# Mutating a helical minibinder against CsgE

The target was CsgE, a curli production assembly and transport component from a Deltaproteobacteria bacterium.

Target sequence: MKLLGFFLGIFVSLNCLPQELSRLLLDQTKTRLGREFYETFSSLWEFPPGSEFNITVSELTDPRTGTQIYIYVDDTLVYGTLLRPRGEELGEKAEEAIERVLRYLLLKQEEEKALGHTFL

Starting minibinder, 70 residues: HSKEEKRARLRLIASELLGAFLDAAEEAVAEFRKEFGPSEEEVEEFKAGLKKGYEGLYRKLNEIIEEALQ

Predicted starting complex, target first:
């Protein structure tokens, strides 16, 4: 039970209220190639301290062009790409995705900085 | 050919447009800093507007894609 576990978690963690409850990297890939992309992305990605967002790695398969990967920060599309069947570009595409996410987050993190908080 | 194929192609184009928006936004912030000498607080307000612009663009692109596929 997520809601019940959430309440119990809050009570146990009162001395150190977890700001990390929303730091989920969600795997929604379906194929071996998509999973391989996810593992590559996951191995490179690190959430900044104090992050209050989730990342979702989603897949849409197109029979003519292959496996498409979409990266969402919460519910906003930040990156999309097409993977080749050979998977030779997975590292490059994972790095592109990470860079795109970080560039998008600069708009978000600078907004919090304007509120007097210091983020990395 | 299929709705799913068309959606996939349109979403890839949308991701490219959103990427171009980030490119333009970064240039706009740089120009804002250079031309107006704003405080850091003013820069953050400008960026917040650009973030809302990004999210608005994404919503509109999504609407256009789904309208085209009905």

The site combined target strands, carrying Y70, T76, L77 and T81, with a target helix carrying R100, R103, Y104 and L107. The binder's first helix ran across both, from L12 on the strands to D23 and E26 in salt bridges with target R103. Its second helix lay against the target helix and brought Y54 and Y58 back to the strands.

All structures and outcomes here were computed, and no affinity was measured. Each step mutated the parent, the best design up to that point, and was compared with it. Mutations always refer to the binder.

Step 1. R9Q + E26R was predicted to be strongly deleterious. In the first helix, R9 had only grazed target D62 and Q68, whereas E26 had formed a salt bridge with target R103. The variant could not be placed reliably. Turning an attractive charge pair into two neighbouring arginines was the likelier cause, and the parent was kept.

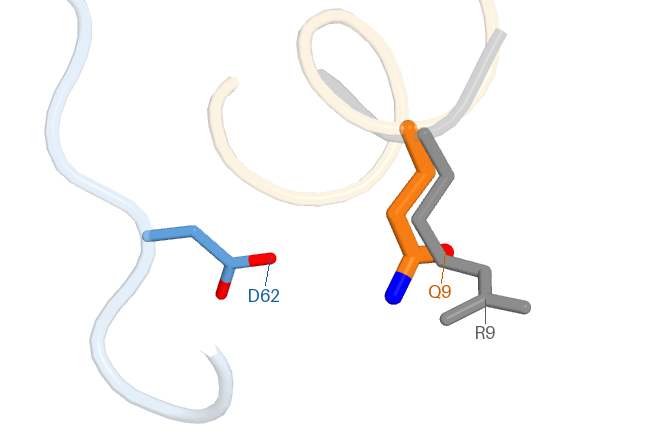
R9Q overlaid on the parent's pose near target D62, with the old side chain gray, the new one orange and the target blue. Throughout, dashed lines are the polar contacts of just the one model drawn; the discussion ignores those that don't recur across predictions.

Step 2. R11S + L50K made the modelled interaction much weaker. R11 in the first helix had rested on target Y70, and L50 in the second had lightly touched target L107. No dependable pose emerged. Serine may have been too short to cover the ring, or lysine may have put a charge beside a hydrophobic surface.

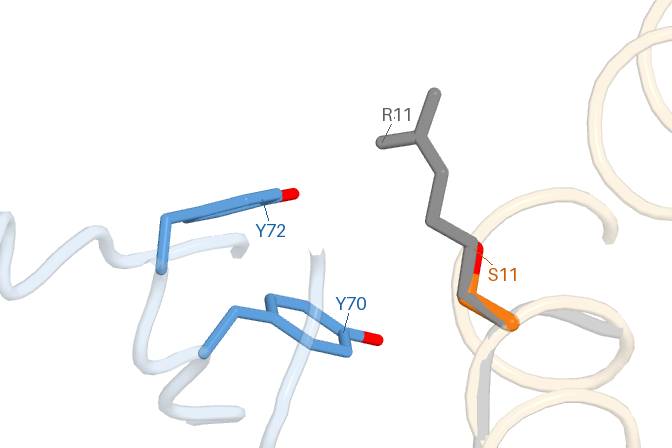
R11S overlaid on the parent's pose, with target Y70 and Y72.

Step 3. E5N + L12M was predicted to be neutral and was not carried forward. N5 gave up a salt bridge to target R64, but also removed a negative charge close to target D62. The flexible M12 kept leucine's contacts with target G80 and T81 and added Q68 and Y70. Gains and losses in this part of the first helix may have cancelled.

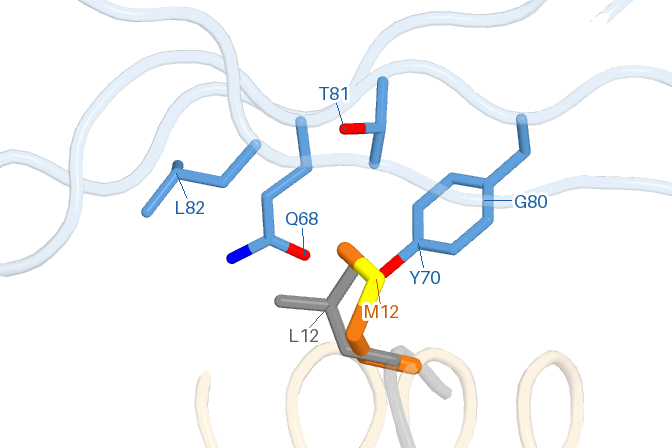
L12M with target Q68, Y70, G80, T81 and L82.

Step 4. With L22F + Y54I, the modelled interaction became far weaker. L22 had sat against target R100, R103 and Y104. Y54 had contacted target T76 and Y104 while hydrogen bonding to the backbone of L77. Isoleucine cannot supply that side-chain bond, and phenylalanine may have crowded the target helix, but the variant's placement was too uncertain to tell.

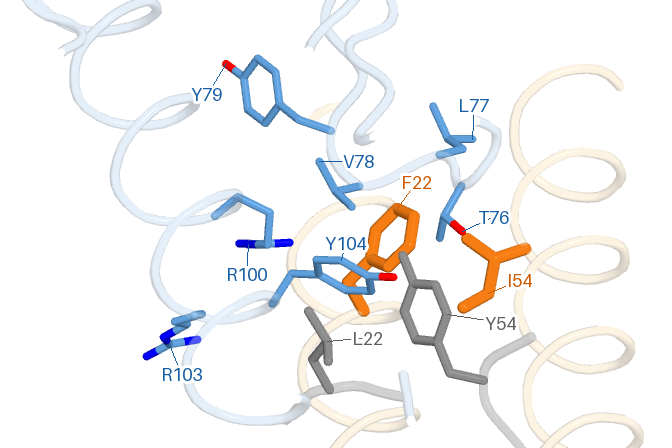
L22F + Y54I with target T76, L77, R100, R103 and Y104.

Step 5. A8S + S15V was predicted to be beneficial and became the parent. S8 traded alanine's contact with target L60 for a hydrogen bond to Q68. V15 kept a backbone hydrogen bond to target R100 and settled against Y70, L77, Y79 and G80. A small, branched hydrophobic group plausibly suited this strand surface better than a hydroxyl, although either mutation could have supplied the gain.

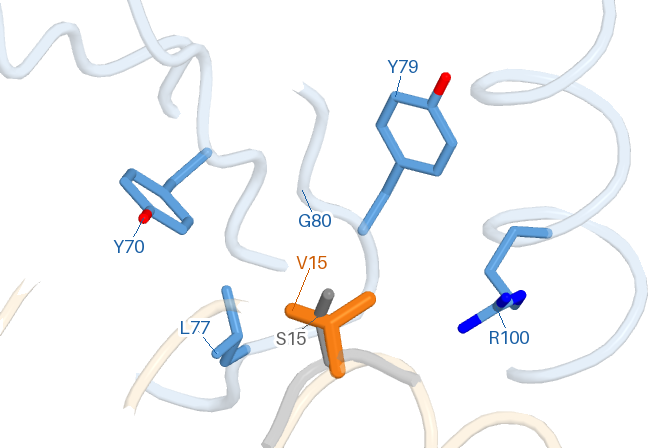
S15V with target Y70, L77, Y79, G80 and R100.

Step 6. L22S + K47F weakened the modelled interaction sharply. L22 had reached target R100, R103 and L107, but the small, polar serine touched only R103. In the second helix, F47 lay against target L106 and Q109 without lysine's hydrogen bond to the L106 backbone. A new salt bridge from binder D23 to target R100 apparently did not compensate.

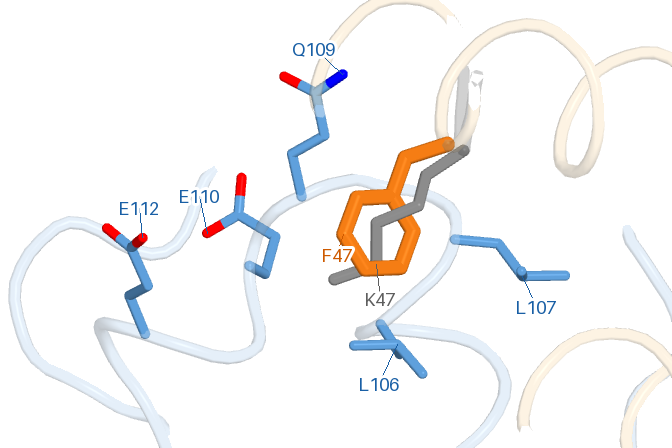
K47F with target L106, L107, Q109, E110 and E112.

Step 7. L18I + E44R came out as strongly deleterious in the prediction. L18 in the first helix had leaned on target L77, while isoleucine, which branches closer to the backbone, found no lasting contact. Position 44 stayed marginal with either charge. Binder L22 also lost target R103 and L107, suggesting that the disturbance spread along the helix.

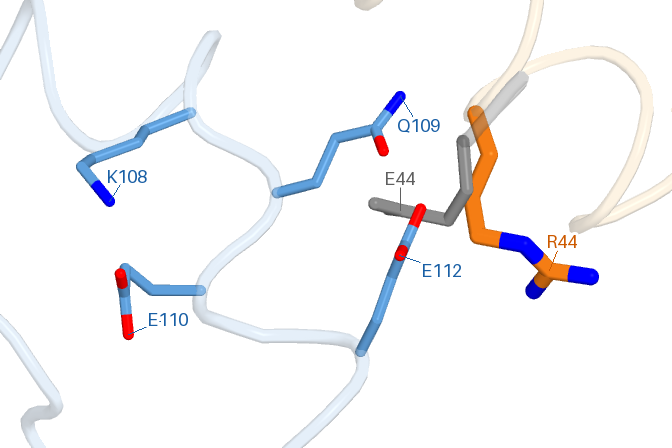
E44R with target K108, Q109, E110 and E112.

Step 8. E44L + K51G made the modelled interaction stronger, and both second-helix mutations were kept. E44 had hovered near target E110, a like charge, whereas L44 contacted Q109 and made a backbone hydrogen bond to it. G51 gave up most of lysine's contact with target L107 and K108, and binder E55 gained a salt bridge to K108. Removing two possible charge repulsions may have outweighed the contacts lost here and elsewhere.

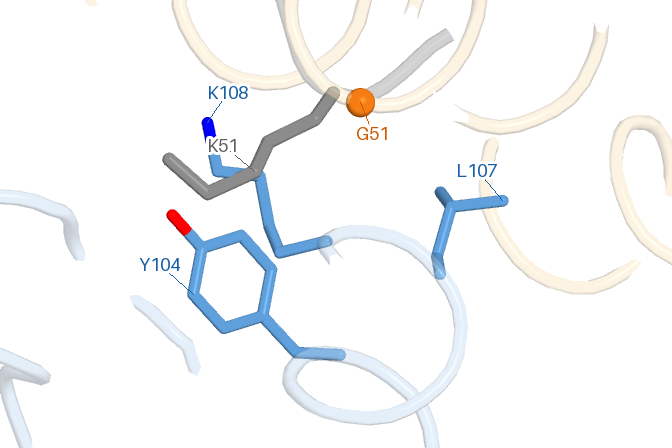
K51G with target Y104, L107 and K108.

Step 9. L12W + L18W was predicted to be highly deleterious. Both leucines had faced the target strands, L12 at Q68, Y70 and T81, and L18 at L77. The variant had no trustworthy binding pose, possibly because two large indole rings left the first helix unable to lie close to that surface.

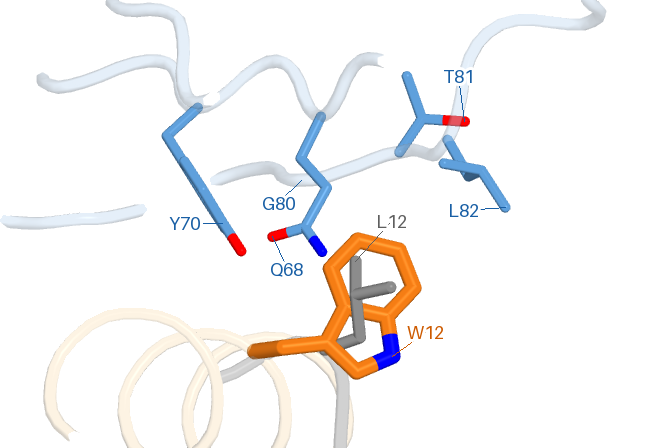
L12W with target Q68, Y70, G80, T81 and L82.

Step 10. L12F + L22I gave a weaker modelled interaction. F12 retained leucine's partners and extended to target L82, while I22 held target R103 but lost R100. The altered branching at position 22 may have cost more than the ring gained, though an extra contact did not prove that phenylalanine fitted well.

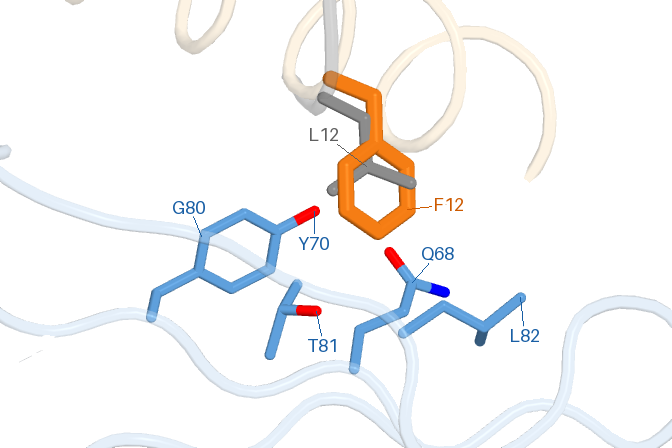
L12F with target Q68, Y70, G80, T81 and L82.

Step 11. For L22W + Y58M, the predicted effect was strongly deleterious. L22 had fitted against target R100 and R103, and Y58 in the second helix had covered target T76 and L77. The new contacts could not be established. Excess bulk at position 22 and the loss of a flat ring at 58 were both reasonable explanations.

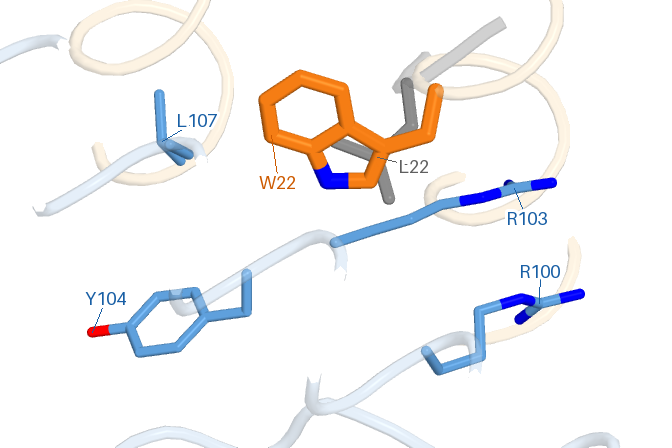
L22W with target R100, R103, Y104 and L107.

Step 12. L18Q + Y54F left the modelled interaction much weaker. Both original residues had engaged target L77, L18 through hydrophobic contact and Y54 through a hydrogen bond to its backbone. Glutamine made the first position polar, and phenylalanine removed the hydroxyl from the second. No reliable pose remained, perhaps because both holds on that strand were compromised at once.

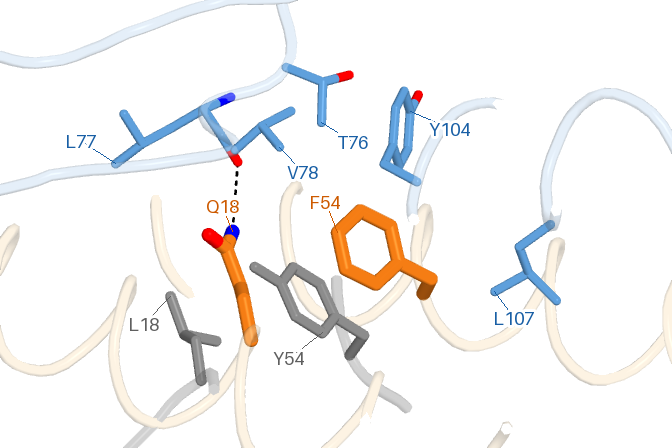
L18Q + Y54F with target T76, L77, V78, Y104 and L107.

Step 13. E5D + Y54R was predicted to be severely deleterious. E5 had paired with target R64, and aspartate kept its charge on a shorter arm. Arginine replaced the ring between target T76 and Y104 with a flexible cation. The complex was too uncertain to inspect, but the tolerance of E5N in step 3 made position 54 the stronger suspect.

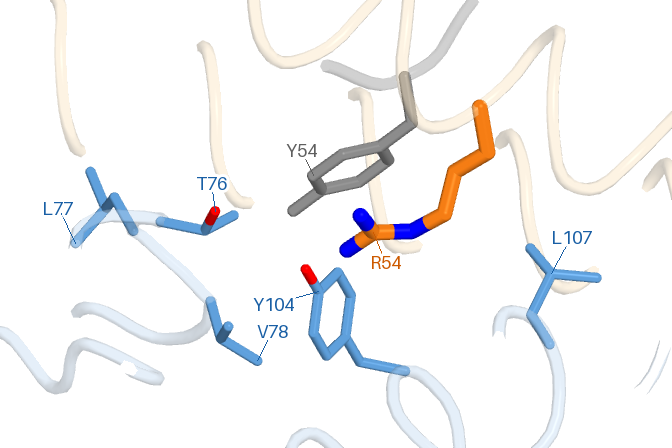
Y54R with target T76, L77, V78, Y104 and L107.

Step 14. E55R + Y58F left the modelled interaction about the same, so the parent stayed. R55 still hydrogen bonded to target Y104, although the salt bridge to K108 was gone. F58 covered target T76 and L77 as tyrosine had. This suggested that the salt bridge was dispensable and that the ring did most of the work at position 58.

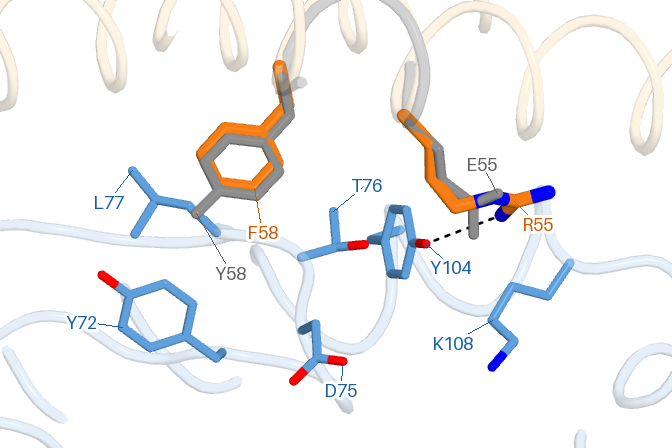
E55R + Y58F with target D75, T76, L77, Y104 and K108.

Step 15. K47P + A48H was predicted to be deleterious. Both original residues had made only glancing contacts in the parent. P47 brushed target E110, H48 reached target L115, and new polar contacts formed nearby, but binder L22 lost target R100. Proline lacks the backbone NH that a helix uses for hydrogen bonding, so it may have distorted the second helix.

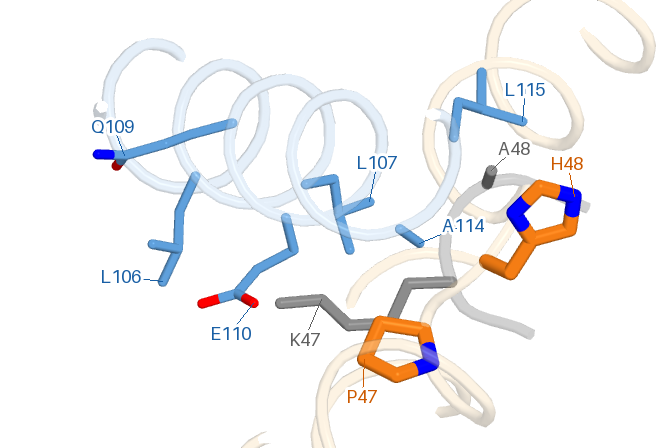
K47P + A48H with target L106, L107, Q109, E110 and L115.

Step 16. R9A + R11M strengthened the modelled interaction and gave the next parent. Position 9 had no persistent target contact before or after. M11 stayed on target Y70 but dropped arginine's contact with L77, and binder R7 picked up target L60. The contacts did not clearly explain the gain. Methionine's fit against an aromatic ring or alanine's preference for helices may have helped.

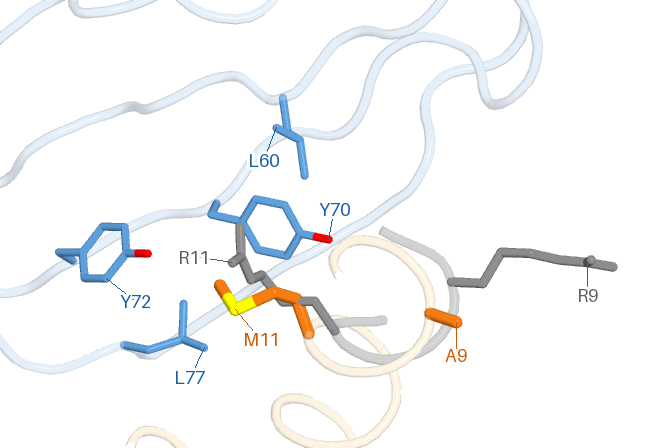
R9A + R11M with target L60, Y70, Y72 and L77.

Step 17. L22E + K47L was strongly deleterious in the model. E22 formed a salt bridge with target R100 in place of leucine's packing against R100 and R103. Position 47 shifted from target L107 and E110 to L106, and binder R7 and L12 lost target L60 and T81, respectively. The two arginines may have been more useful for their nonpolar stems than for their charges.

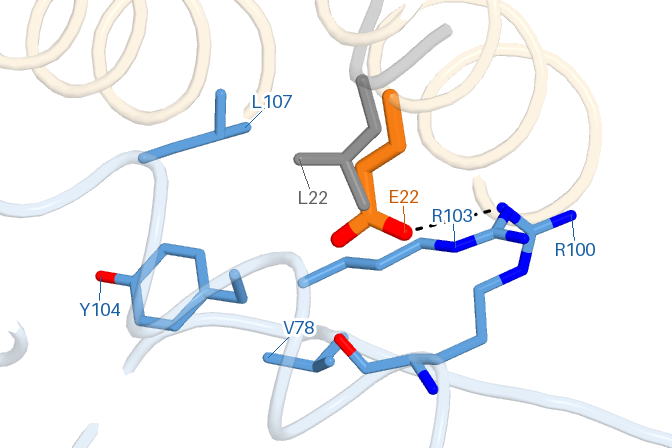
L22E with target V78, R100, R103, Y104 and L107.

Step 18. After L22Y + Y54F, the modelled interaction was far weaker. Y22 added contacts with target Y104 and L107 and a backbone hydrogen bond to R103. F54 kept target Y104 but lost T76 and the bond to the L77 backbone, while binder L12 and L50 lost target Y70 and L107, respectively. The missing hydroxyl, a shift forced by the larger residue, or both could have been responsible.

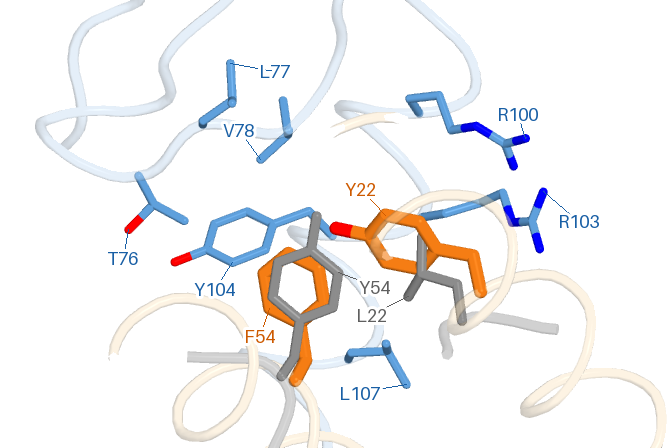
L22Y + Y54F with target T76, L77, R100, R103, Y104 and L107.

Step 19. L44K + E45M was predicted to be neutral and was not adopted. L44 had rested on target E110 and A114, and lysine contacted Q109 instead. Position 45 made no regular contact as either residue. This end of the second helix seemed tolerant, which also pointed to L18I as the likelier problem in step 7.

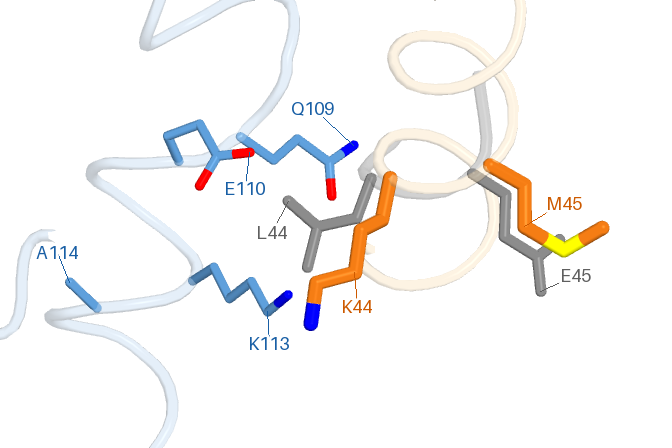
L44K + E45M with target Q109, E110, K113 and A114.

The best design came from step 16 and carried A8S + R9A + R11M + S15V + E44L + K51G. Its modelled interaction was far stronger than that of the starting design, and its interface was predicted with confidence.

Final sequence: HSKEEKRSALMLIAVELLGAFLDAAEEAVAEFRKEFGPSEEEVLEFKAGLGKGYEGLYRKLNEIIEEALQ

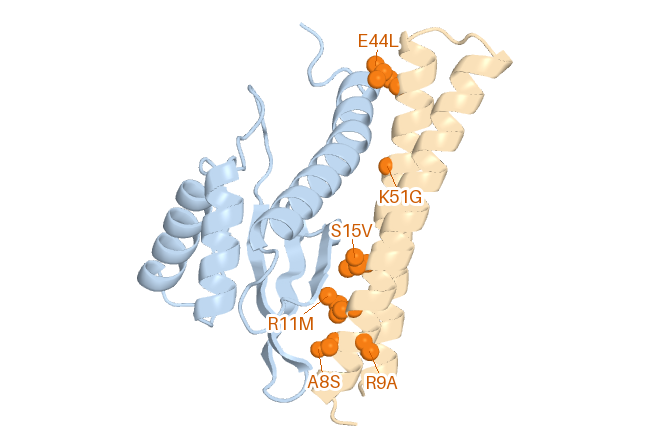
The final complex, with the target pale blue, the binder pale orange and the side chains that differ from the start as orange spheres.

Against CsgE, the predictions favored modestly sized hydrophobic side chains along the binder's first helix: M11 and L12 on target Y70, V15 across the strands, L18 on target L77, and L22 against target R100 and R103. Polar contacts flanked them, with S8 bonding to target Q68, and D23 and E26 pairing with target R103. On the second helix, the preference was for tyrosine at 54, able to bond to the target L77 backbone, and an aromatic ring at 58. Positions 44 and 55 accepted more varied chemistry, and removing binder charges near like charges on target K108 and E110 accompanied a predicted gain.

The predictions disfavored every variant that replaced L18, L22 or Y54, even conservatively. Aromatic bulk at 12, charge reversal at 26, proline at 47, and serine at 11 combined with lysine at 50 also appeared in weaker models. Because the mutations came in pairs, each of these single-position preferences remains an inference.